Reading a designed binder for a MoaD/ThiS family protein

The target is a MoaD/ThiS family protein from Halomarina, possibly a single domain of it.

Target sequence: MSTRVGGMDAGATTTETTVGVGIELTGLSLVRAGVSRAQMALPEGATVVDAVDRLADKHGDPVRPALLSGSRLRQDTVALRRTREGWERVPGSEELAHGDRIRFQVSN

Starting binder sequence: SNSDKELEKEFKKELSDADKELDKNVDEFEEEVEKSGEDDISAEEEEEMLDRLWDEYESAVRELFKSYAKNPAYRSVFKRLNQ

Predicted starting complex, target first:
Amino acid sequence: MSTRVGGMDAGATTTETTVGVGIELTGLSLVRAGVSRAQMALPEGATVVDAVDRLADKHGDPVRPALLSGSRLRQDTVALRRTREGWERVPGSEELAHGDRIRFQVSN
Amino acid sequence: SNSDKELEKEFKKELSDADKELDKNVDEFEEEVEKSGEDDISAEEEEEMLDRLWDEYESAVRELFKSYAKNPAYRSVFKRLNQ
Repeated sequence: MSTRVGGMDAGATTTETTVGVGIELTGLSLVRAGVSRAQMALPEGATVVDAVDRLADKHGDPVRPALLSGSRLRQDTVALRRTREGWERVPGSEELAHGDRIRFQVSN
Repeated sequence: SNSDKELEKEFKKELSDADKELDKNVDEFEEEVEKSGEDDISAEEEEEMLDRLWDEYESAVRELFKSYAKNPAYRSVFKRLNQ
């Protein structure tokens, strides 16, 4: 199934200040949350935790407890940003850039 | 208990193996797309192929959970992992 860039609410003014990010969940994070992939547009300045909040808005109640404890990532959960050489661990407070690909998983 | 730790380790290893297979398949596909050049595969075709790879992965992960959930020896491990 193709994921469309929906971005903003219908009828909202779209600006050049949004960032498009890809989200992936693997392993236990996938099972806990019930979703494996999403594409989203977020306001400039949005963080990894903001992406989780957007994911929860779309996919429902299991998402937040699957990935967050309060306003931070769960202690057993890591966010990884795709780089040219692999994956780089980033905190929940990390600011996202356009084209970022973020994966959530339970650390091994 | 030591047996609970060994069971959890076994389960996590099977999850890790599934993750490695996903990464291998996605990396190989993305390399093939890069080698083929910009006009050989449409963006929609590329997305459909990625969807198939991820569907296979999701199915494998969910079957792993179902398989382990049937086994009473894993009951406490599953409670812990599903918190």

Every structure and every binding outcome described here was computed by a structure prediction model; none was measured.

1. Q: Is this binder a worse binder after Leu22 to Met, Leu50 to Phe and Val61 to Leu than the running best, here the starting design, is?

A: Yes, it is predicted to bind much worse, so the starting design stays the running best. Leu22, on the binder's first helix, lies at the edge of the target's Thr26 and Arg103, and Met22 does the same. On the second helix, Leu50 only grazes the target's Arg37, as does Phe50. Leu61 actually touches more than Val61 did, packing against the target's Gly27, Leu30 and Val31. The contacts therefore don't explain the large drop.

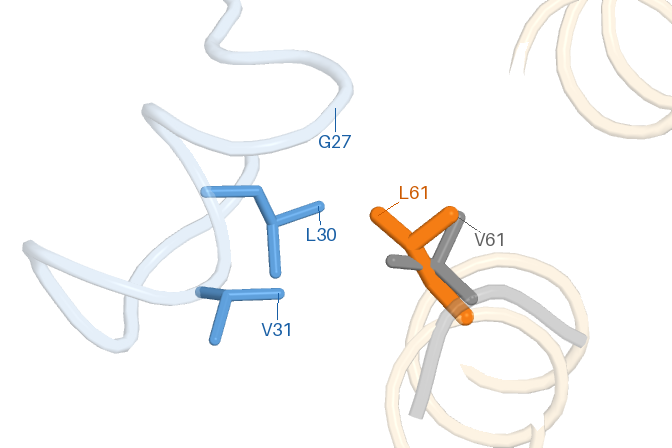
Val61 to Leu in close-up, with the old side chain gray, the new one orange, and the target's Gly27, Leu30 and Val31 blue. These views use one predicted model apiece and draw its polar contacts as dashes; the text goes by what most predictions agree on, which may be fewer bonds.

2. Q: Could Asp27 to Asn, Glu28 to Lys and Trp54 to Phe give the binder a tighter hold on the target?

A: No, the predicted hold stays similar, and the running best is unchanged. On the first helix, Asp27 forms a salt bridge with the target's Arg82; uncharged Asn27 merely grazes it. Residue 28 has no steady target contact either way. On the second helix, Trp54 lies against the target's Glu24, Thr26, Ser36 and Arg37, and Phe54 keeps all but Thr26. Elsewhere, the binder's Lys12 gains contact with the target's Asn108, and Leu50 settles on Arg37. Perhaps these gains offset the lost charge pair.

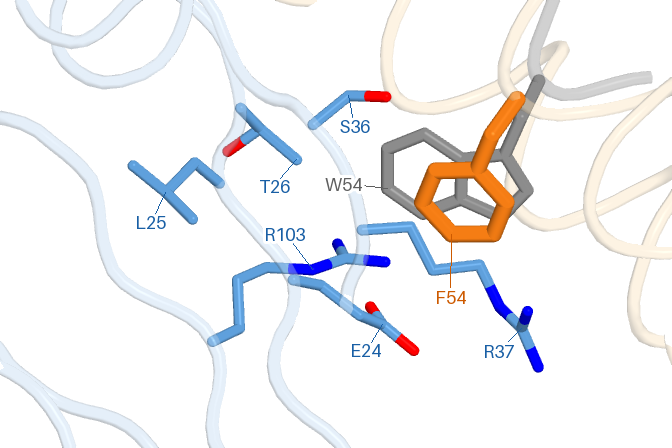
Trp54 to Phe, shown with the target's Glu24, Leu25, Thr26, Ser36, Arg37 and Arg103.

3. Q: How would you describe the impact of Leu50 to Tyr, Tyr57 to Val, Glu58 to Asp and Phe65 to Tyr on binding?

A: Negative, most likely, and by a large margin in the prediction; the running best stays. All four residues are on the second helix. Before the change, Tyr57 packs on the target's Thr26 and Leu30 and hydrogen-bonds to the backbone of Gly27, Glu58 packs on Leu30 and hydrogen-bonds to Ser36, and Phe65 covers Leu28 and Val31. The variant has no dependable predicted placement, so its new contacts can't be read. One plausible factor is that Val57 has no polar group to replace tyrosine's hydrogen bond, but four replacements arrive together.

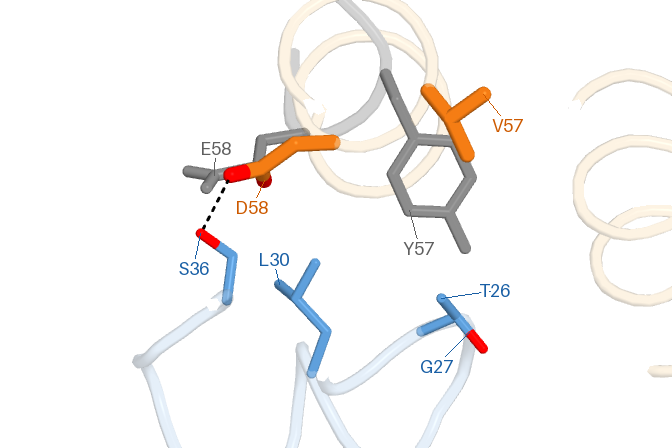
Glu58 to Asp and Tyr57 to Val, with the target's Thr26, Gly27, Leu30 and Ser36.

4. Q: Determine whether the Asp23 to Gln, Trp54 to Gln, Val61 to His variant retains, exceeds, or falls short of the binding of the running best.

A: It falls far short of it, by prediction, and is not carried forward. In the running best, Asp23 on the first helix forms a salt bridge with the target's Arg103. On the second helix, Trp54 packs across Glu24, Thr26, Ser36 and Arg37, while Val61 skims Gly27 and Val31. The model finds no reliable placement for the variant. Glutamine has no charge to pair with Arg103 and no aromatic ring to replace tryptophan's, which may contribute, though the three effects can't be separated.

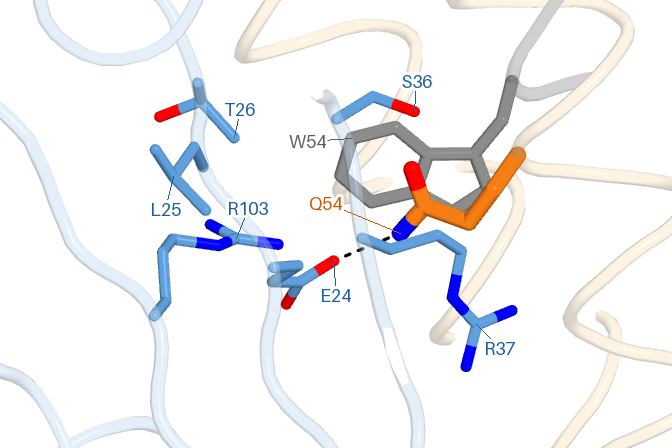
Trp54 to Gln, with the target's Glu24, Leu25, Thr26, Ser36, Arg37 and Arg103.

5. Q: Is the Trp54 to Asp, Tyr57 to Gln, Leu81 to Gln variant a stronger binder?

A: No, it's predicted to be a much weaker binder, and the running best holds. Trp54 and Tyr57 are neighbors on the second helix and together cover the target's Thr26, with Tyr57 also reaching Leu30 and the backbone of Gly27. Leu81, on the third helix, packs on the target's Leu28, and its backbone hydrogen-bonds to Arg32. The variant's placement is too uncertain to list new contacts. A likely factor is the swap of three largely nonpolar side chains for polar or charged ones, all at once.

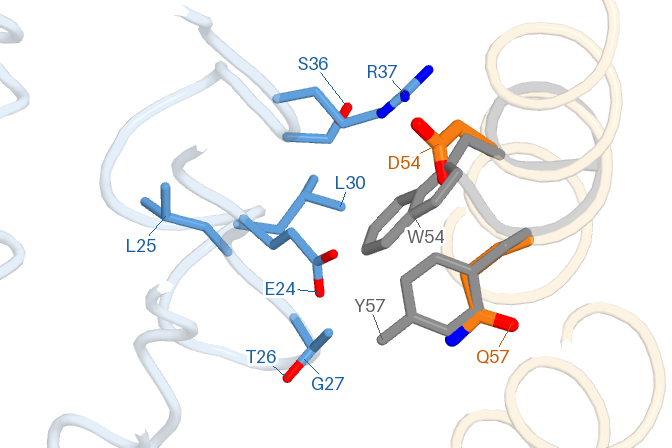
Trp54 to Asp and Tyr57 to Gln, with the variant laid onto the earlier design's pose and the target's Glu24, Leu25, Thr26, Gly27, Leu30, Ser36 and Arg37 drawn.

6. Q: I'm planning to introduce Leu15 to Met, Glu47 to Asp and Glu58 to Met. What happens to binding?

A: Binding is predicted to decrease, plainly though not drastically, so the running best stays. Two of the replacements look helpful on paper: on the first helix, Met15 packs on the target's Gly27, which Leu15 only brushed, and on the second, Asp47 forms a salt bridge with Arg37 where Glu47 had no steady contact. Met58 still packs on the target's Leu30 but loses glutamate's hydrogen bond to Ser36. That lost polar link may outweigh the gains, since methionine's side chain can't replace it.

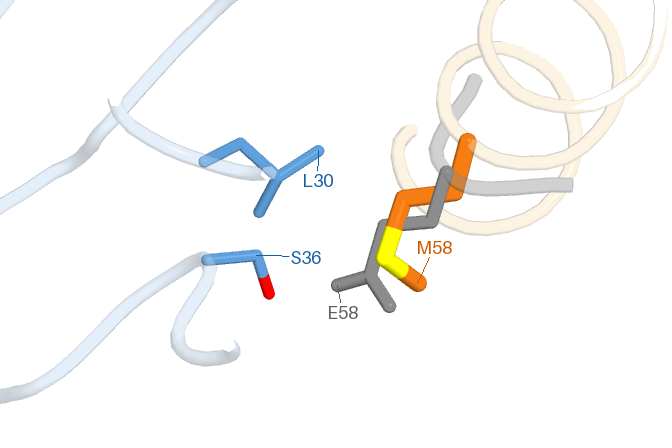
Glu58 to Met, with the target's Leu30 and Ser36.

7. Q: Is this binder a worse binder after Asp51 to Leu, Tyr57 to Ser, Arg62 to Ser and Leu81 to Ser than the running best is?

A: Yes, it is predicted to bind much worse, and the running best is kept. On the second helix, Asp51 forms a salt bridge with the target's Arg37, Tyr57 packs on Thr26 and Leu30, and Arg62 lightly touches Leu30 and Gly34. Leu81, on the third helix, packs on the target's Leu28. No trustworthy pose emerges for the variant. Serine is far smaller than tyrosine or leucine, so lost packing is a reasonable suspect, but no single replacement can be blamed.

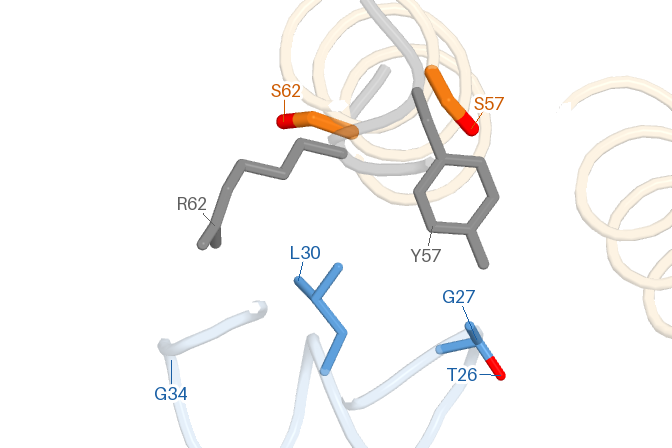
Tyr57 to Ser and Arg62 to Ser, with the variant laid onto the earlier design's pose and the target's Thr26, Gly27, Leu30 and Gly34 drawn.

8. Q: Could Glu30 to Tyr, Asp51 to Val and Phe65 to Met give the binder a tighter hold on the target?

A: Yes, a tighter hold is predicted, and this variant becomes the running best. On the first helix, Glu30 only brushed the target's Arg101, and Tyr30 has no steady contact. On the second, Val51 gives up aspartate's salt bridge with the target's Arg37, and Met65 keeps Val31 but leaves Leu28. Meanwhile the binder's Leu15 now packs on the target's Gly27 and Val31, and Asp19 hydrogen-bonds to the backbone of Gly27. These new first-helix contacts may repay the lost charge pair; which replacement matters most is unresolved.

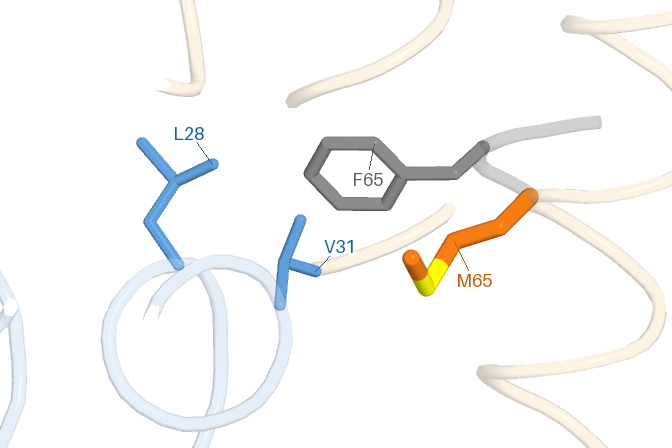
Phe65 to Met, with the target's Leu28 and Val31.

9. Q: How would you describe the impact of Asn2 to Leu, Tyr30 to Glu and Trp54 to Phe on binding?

A: Negligible, most likely, so the running best remains the previous variant. On the first helix, residue 2 has no steady target contact before or after, while Glu30 gains a salt bridge with the target's Arg101. On the second, Phe54 keeps Trp54's packing on Glu24, Ser36 and Arg37 but drops Thr26. The binder's Leu50, Tyr57 and Glu58 also pick up contacts with Arg37 or Ser36. Why these additions bring no predicted gain is not clear from the contacts.

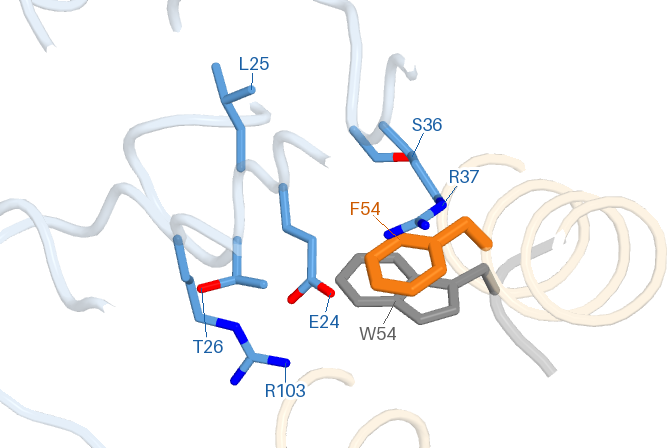
Trp54 to Phe in the newer background, with the target's Glu24, Leu25, Thr26, Ser36, Arg37 and Arg103.

10. Q: Determine whether the Leu50 to His, Glu58 to Asp, Arg62 to Phe, Leu81 to Asn variant retains, exceeds, or falls short of the binding of the running best.

A: It falls far short of it in the prediction, and the running best stands. On the second helix, His50 still only grazes the target, Asp58 hydrogen-bonds to Ser36 where Glu58 packed on it, and Phe62 loses arginine's light touch on Gly34. On the third, Leu81 packs on the target's Leu28, whereas Asn81 sits on Arg32 instead. The binder's Gln83 also loses its backbone hydrogen bond to Arg74. Putting polar asparagine where leucine met a greasy target residue may be part of the cost.

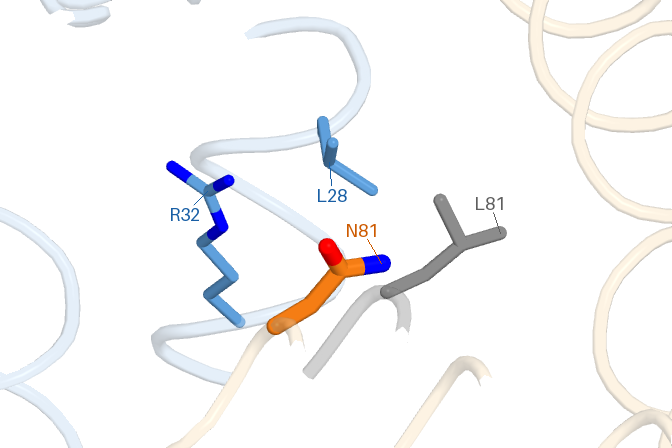
Leu81 to Asn, with the target's Leu28 and Arg32.

11. Q: Is the Leu15 to Ala, Tyr57 to Phe, Val61 to Tyr, Phe78 to His variant a stronger binder?

A: No, it's a much weaker binder by prediction, and is dropped. In the running best, Leu15 on the first helix packs on the target's Gly27, Leu28 and Val31. On the second, Tyr57 packs on Thr26 and Leu30 and hydrogen-bonds to the backbone of Gly27, and Val61 packs on Leu30. Phe78, on the third helix, has no steady target contact. The variant's pose is unreliable. Alanine's small side chain would be expected to fill less of the space leucine occupied, one possible factor among four replacements.

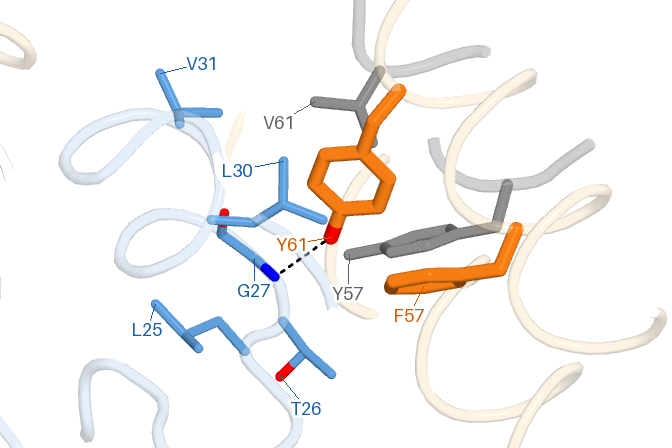
Tyr57 to Phe and Val61 to Tyr, with the target's Leu25, Thr26, Gly27, Leu30 and Val31.

12. Q: I'm planning to introduce Asp23 to Val, Glu47 to Lys, Leu50 to Ile and Met65 to Leu. What happens to binding?

A: Binding is predicted to decrease sharply, so the running best stays. Two salt bridges disappear: Asp23 on the first helix paired with the target's Arg103, which Val23 barely reaches, and Glu47 on the second paired with Arg37, while Lys47 has no steady contact. Ile50 and Leu65, also on the second helix, keep much the same contacts as before, with Arg37 and Val31. The likeliest reason is charge: valine has none, and lysine carries the same positive charge as the arginine it faces.

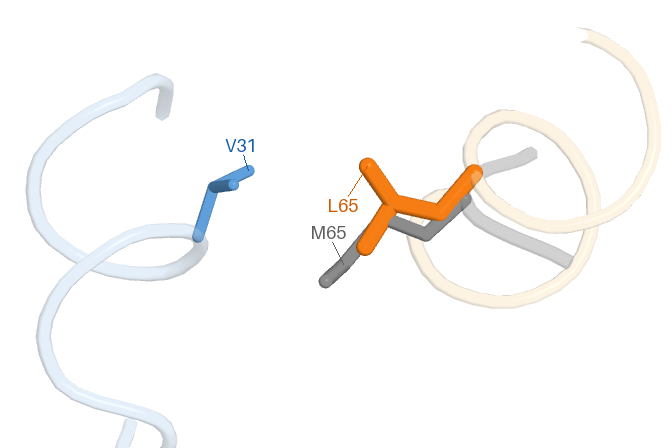
Met65 to Leu, with the target's Val31.

13. Q: Is this binder a worse binder after Val51 to Asp, Tyr57 to Gln and Arg62 to Tyr than the running best is?

A: No, it is predicted to bind about the same, and the running best doesn't change. All three residues are on the second helix, and the whole binder shifts on the target. Asp51 forms a salt bridge with the target's Arg101, Gln57 keeps the contact with Thr26 and the hydrogen bond to the backbone of Gly27 but loses Leu30, and Tyr62 brushes Leu30. Glu47's salt bridge with Arg37 is lost, while the binder's Phe11, Ser16 and Asp19 gain contacts. The shifted pose may simply trade one set of contacts for another.

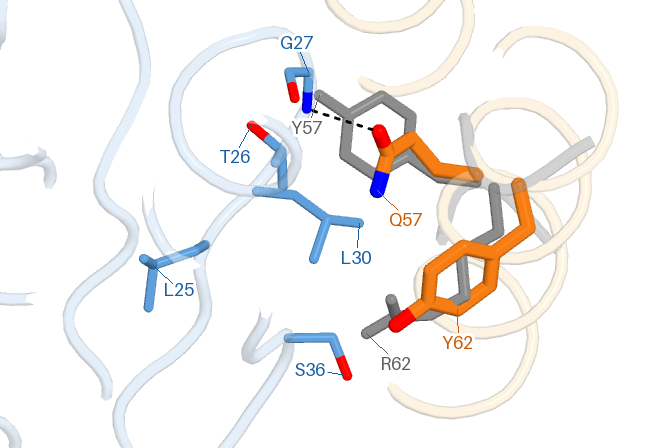
Tyr57 to Gln and Arg62 to Tyr, with the old binder laid onto the new pose and the target's Leu25, Thr26, Gly27, Leu30 and Ser36 drawn.

14. Q: Could Phe11 to Tyr, Lys12 to Arg, Glu47 to His and Tyr57 to Thr give the binder a tighter hold on the target?

A: No, a much looser hold is predicted, and the running best is retained. Phe11 and Lys12, on the first helix, touch the target's Leu28 only lightly. On the second, Glu47 holds a salt bridge with Arg37, and Tyr57 packs on Thr26 and Leu30. No replacement contacts can be stated, because the variant's pose is not dependable. Histidine lacks glutamate's negative charge and threonine is much smaller than tyrosine, so both may contribute.

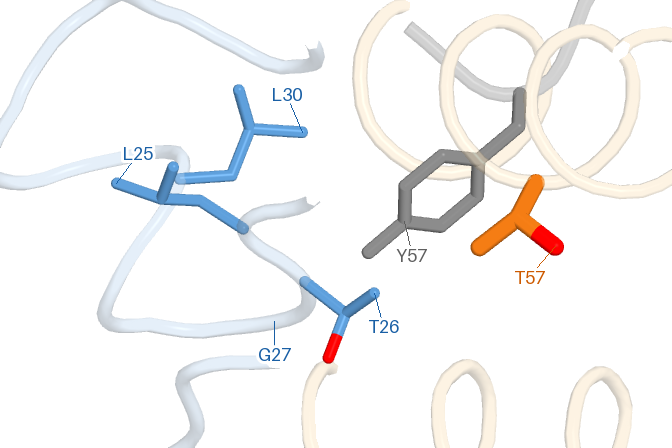
Tyr57 to Thr, with the target's Leu25, Thr26, Gly27 and Leu30.

15. Q: How would you describe the impact of Asp19 to Leu, Asp23 to Tyr, Glu58 to Tyr and Asn82 to Asp on binding?

A: Negative, most likely, with a large predicted loss; the running best stays. On the first helix, Asp19 hydrogen-bonds to the backbone of the target's Gly27 and Asp23 pairs with Arg103. Glu58, on the second, packs on Ser36, and Asn82, on the third, grazes Val31 and Arg32. The model gives no firm pose for the variant. Leucine can't make aspartate's side-chain hydrogen bond and tyrosine can't make its salt bridge, so lost polar contacts on the first helix are a fair suspicion.

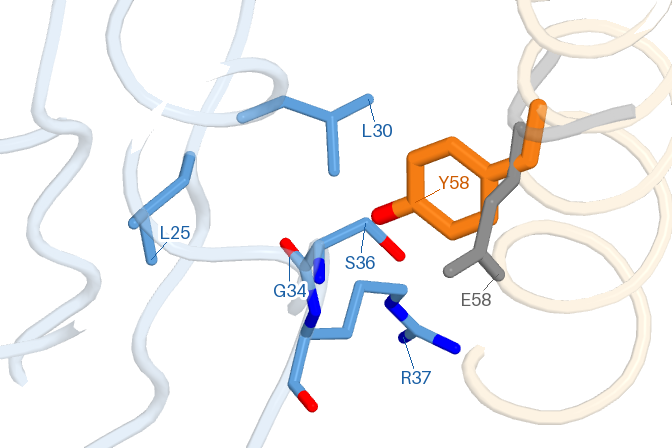
Glu58 to Tyr, with the variant laid onto the earlier design's pose and the target's Leu25, Leu30, Gly34, Ser36 and Arg37 drawn.

16. Q: Determine whether the Lys12 to Leu, Trp54 to Phe, Glu58 to Gln, Asn82 to Leu variant retains, exceeds, or falls short of the binding of the running best.

A: It exceeds it, by prediction, and becomes the new running best. Leu12, on the first helix, packs on the target's Leu28, and Leu82, on the third, packs on Val31; the residues they replace only grazed the target. On the second, Phe54 keeps Glu24, Ser36 and Arg37. Gln58 packs on Leu30, Val35 and Ser36 and hydrogen-bonds to Ser36 and to the backbone of Gly34 and Ser36. A sensible reading is that nonpolar leucines suit nonpolar target residues while uncharged glutamine suits the polar loop, though the shares are unknown.

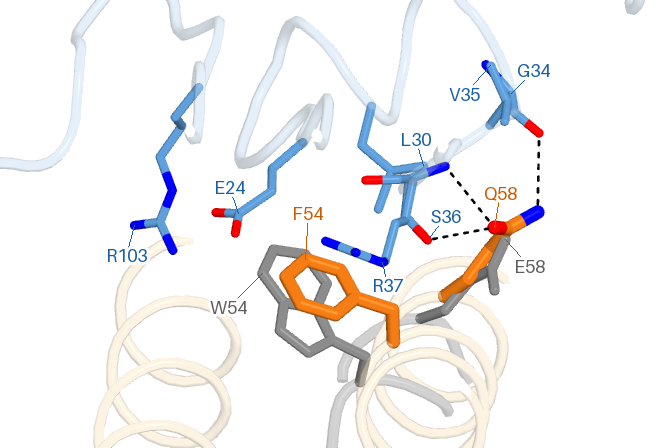
Trp54 to Phe and Glu58 to Gln, with the target's Glu24, Leu30, Gly34, Val35, Ser36, Arg37 and Arg103.

17. Q: Is the Asp23 to Glu, Glu63 to Gln, Met65 to Ile variant a stronger binder?

A: No, it is predicted to bind about as well, so the running best is unchanged. On the first helix, Glu23 preserves the salt bridge with the target's Arg103. On the second, residue 63 has no steady target contact in either form, and Ile65 still packs on Val31. The binder's Arg62 adds a hydrogen bond to the backbone of Gly34. The likely reason for the even result is that each replacement preserves what mattered: negative charge at 23, a nonpolar side chain at 65.

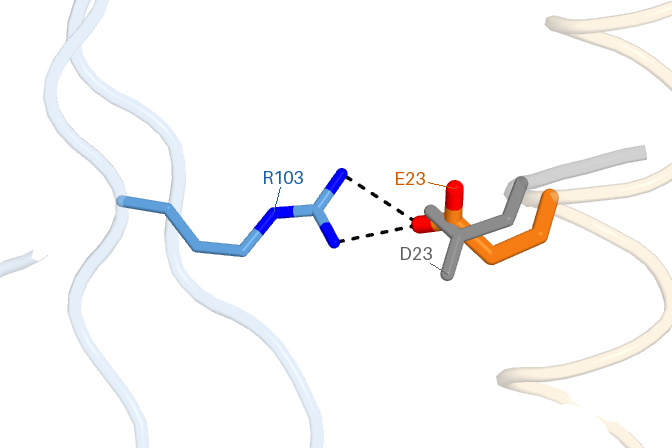
Asp23 to Glu, with the target's Arg103.

18. Q: I'm planning to introduce Leu15 to Phe, Asp23 to Tyr, Glu47 to Asn and Leu82 to Met. What happens to binding?

A: Binding is predicted to decrease, a plain loss, and the running best stays. On the first helix, Phe15 keeps the target's Gly27 and Val31 but loses Leu28, and Tyr23 swaps the salt bridge for packing on Thr26, Trp87 and Arg103 plus a hydrogen bond to Glu24. On the second, Asn47 keeps only a hydrogen bond to Arg37. Met82, on the third, still packs on Val31. The binder's Leu12 and Asp19 also lose their contacts with Leu28 and Gly27. Two lost charge pairs with arginines may outweigh tyrosine's new contacts.

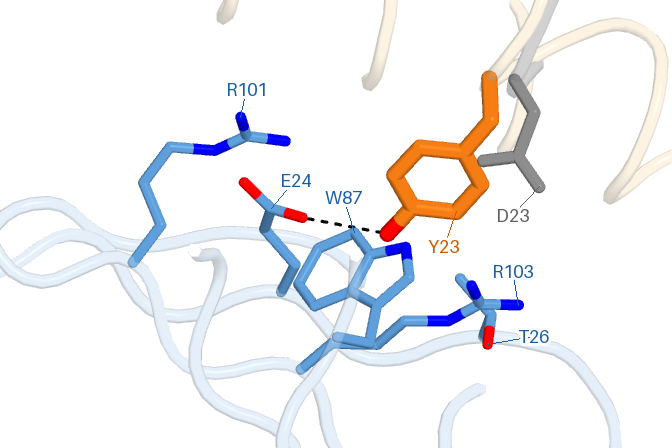
Asp23 to Tyr, with the target's Glu24, Thr26, Trp87, Arg101 and Arg103.

19. Q: Is this binder a worse binder after Leu22 to Phe, Glu47 to Tyr, Met65 to Ile and Leu82 to Val than the running best is?

A: Yes, it is predicted to bind much worse, and the running best is kept. Phe22, on the first helix, still only brushes the target's Arg103. On the second, Tyr47 loses glutamate's salt bridge with Arg37 and its packing on Gln39, while Ile65 keeps Val31. On the third, the smaller Val82 merely grazes Val31, where Leu82 packed. The binder's Phe54 also lets go of Ser36. Asp55 gains a salt bridge with Arg37, yet the loss at 47 and the thinner packing at 82 may cost more.

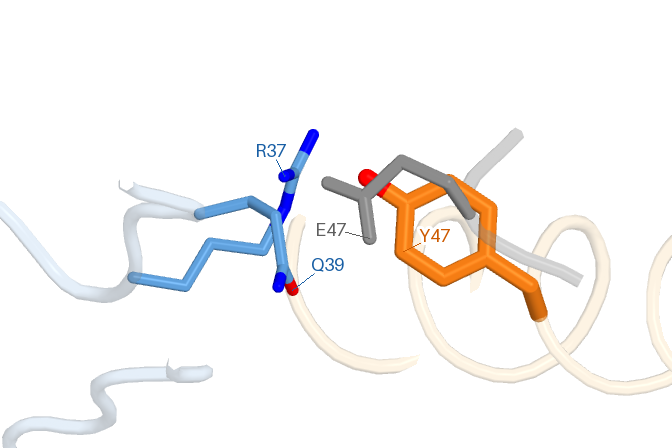
Glu47 to Tyr, with the target's Arg37 and Gln39.

The overall best is the sixteenth variant. It differs from the start by Lys12 to Leu, Glu30 to Tyr, Asp51 to Val, Trp54 to Phe, Glu58 to Gln, Phe65 to Met and Asn82 to Leu, and is predicted to bind better than the starting design.

Final binder sequence: SNSDKELEKEFLKELSDADKELDKNVDEFYEEVEKSGEDDISAEEEEEMLVRLFDEYQSAVRELMKSYAKNPAYRSVFKRLLQ

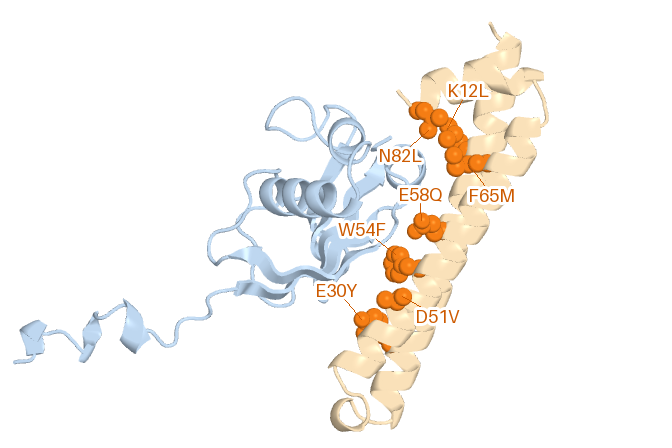
The whole final complex, with the target pale blue, the binder pale orange, and the side chains that differ from the start shown as orange spheres.

What does this target want from a binder? The predictions favor nonpolar side chains over its Leu28, Leu30 and Val31: leucine at binder positions 12, 15, 81 and 82, valine at 61, and methionine at 65, where isoleucine also passes in one variant. Every polar replacement tried at 81 comes with a large predicted loss, though always in company. Larger is not automatically better, since every replacement at 61 also accompanies a large loss.

The target's arginines favor negative charge. Aspartate or glutamate at 23 suits Arg103, and glutamate at 47 suits Arg37; uncharged or positive replacements at these positions appear only in variants predicted to be weaker. Position 51 is more forgiving, as valine and aspartate both appear in variants that hold up.

Around Thr26 to Arg37, the predictions favor an aromatic residue at 54, either tryptophan or phenylalanine, and glutamine at 58, which can pack and hydrogen-bond at once. Aspartate at 19 offers a hydrogen bond to the backbone of Gly27. Tyrosine at 57 is the safe choice, although glutamine is tolerated in one variant whose pose shifts. Leucine at 50 is best left alone: all four alternatives tried coincide with large losses, for reasons the contacts don't show. Because replacements always came in groups, these are leanings, not proofs.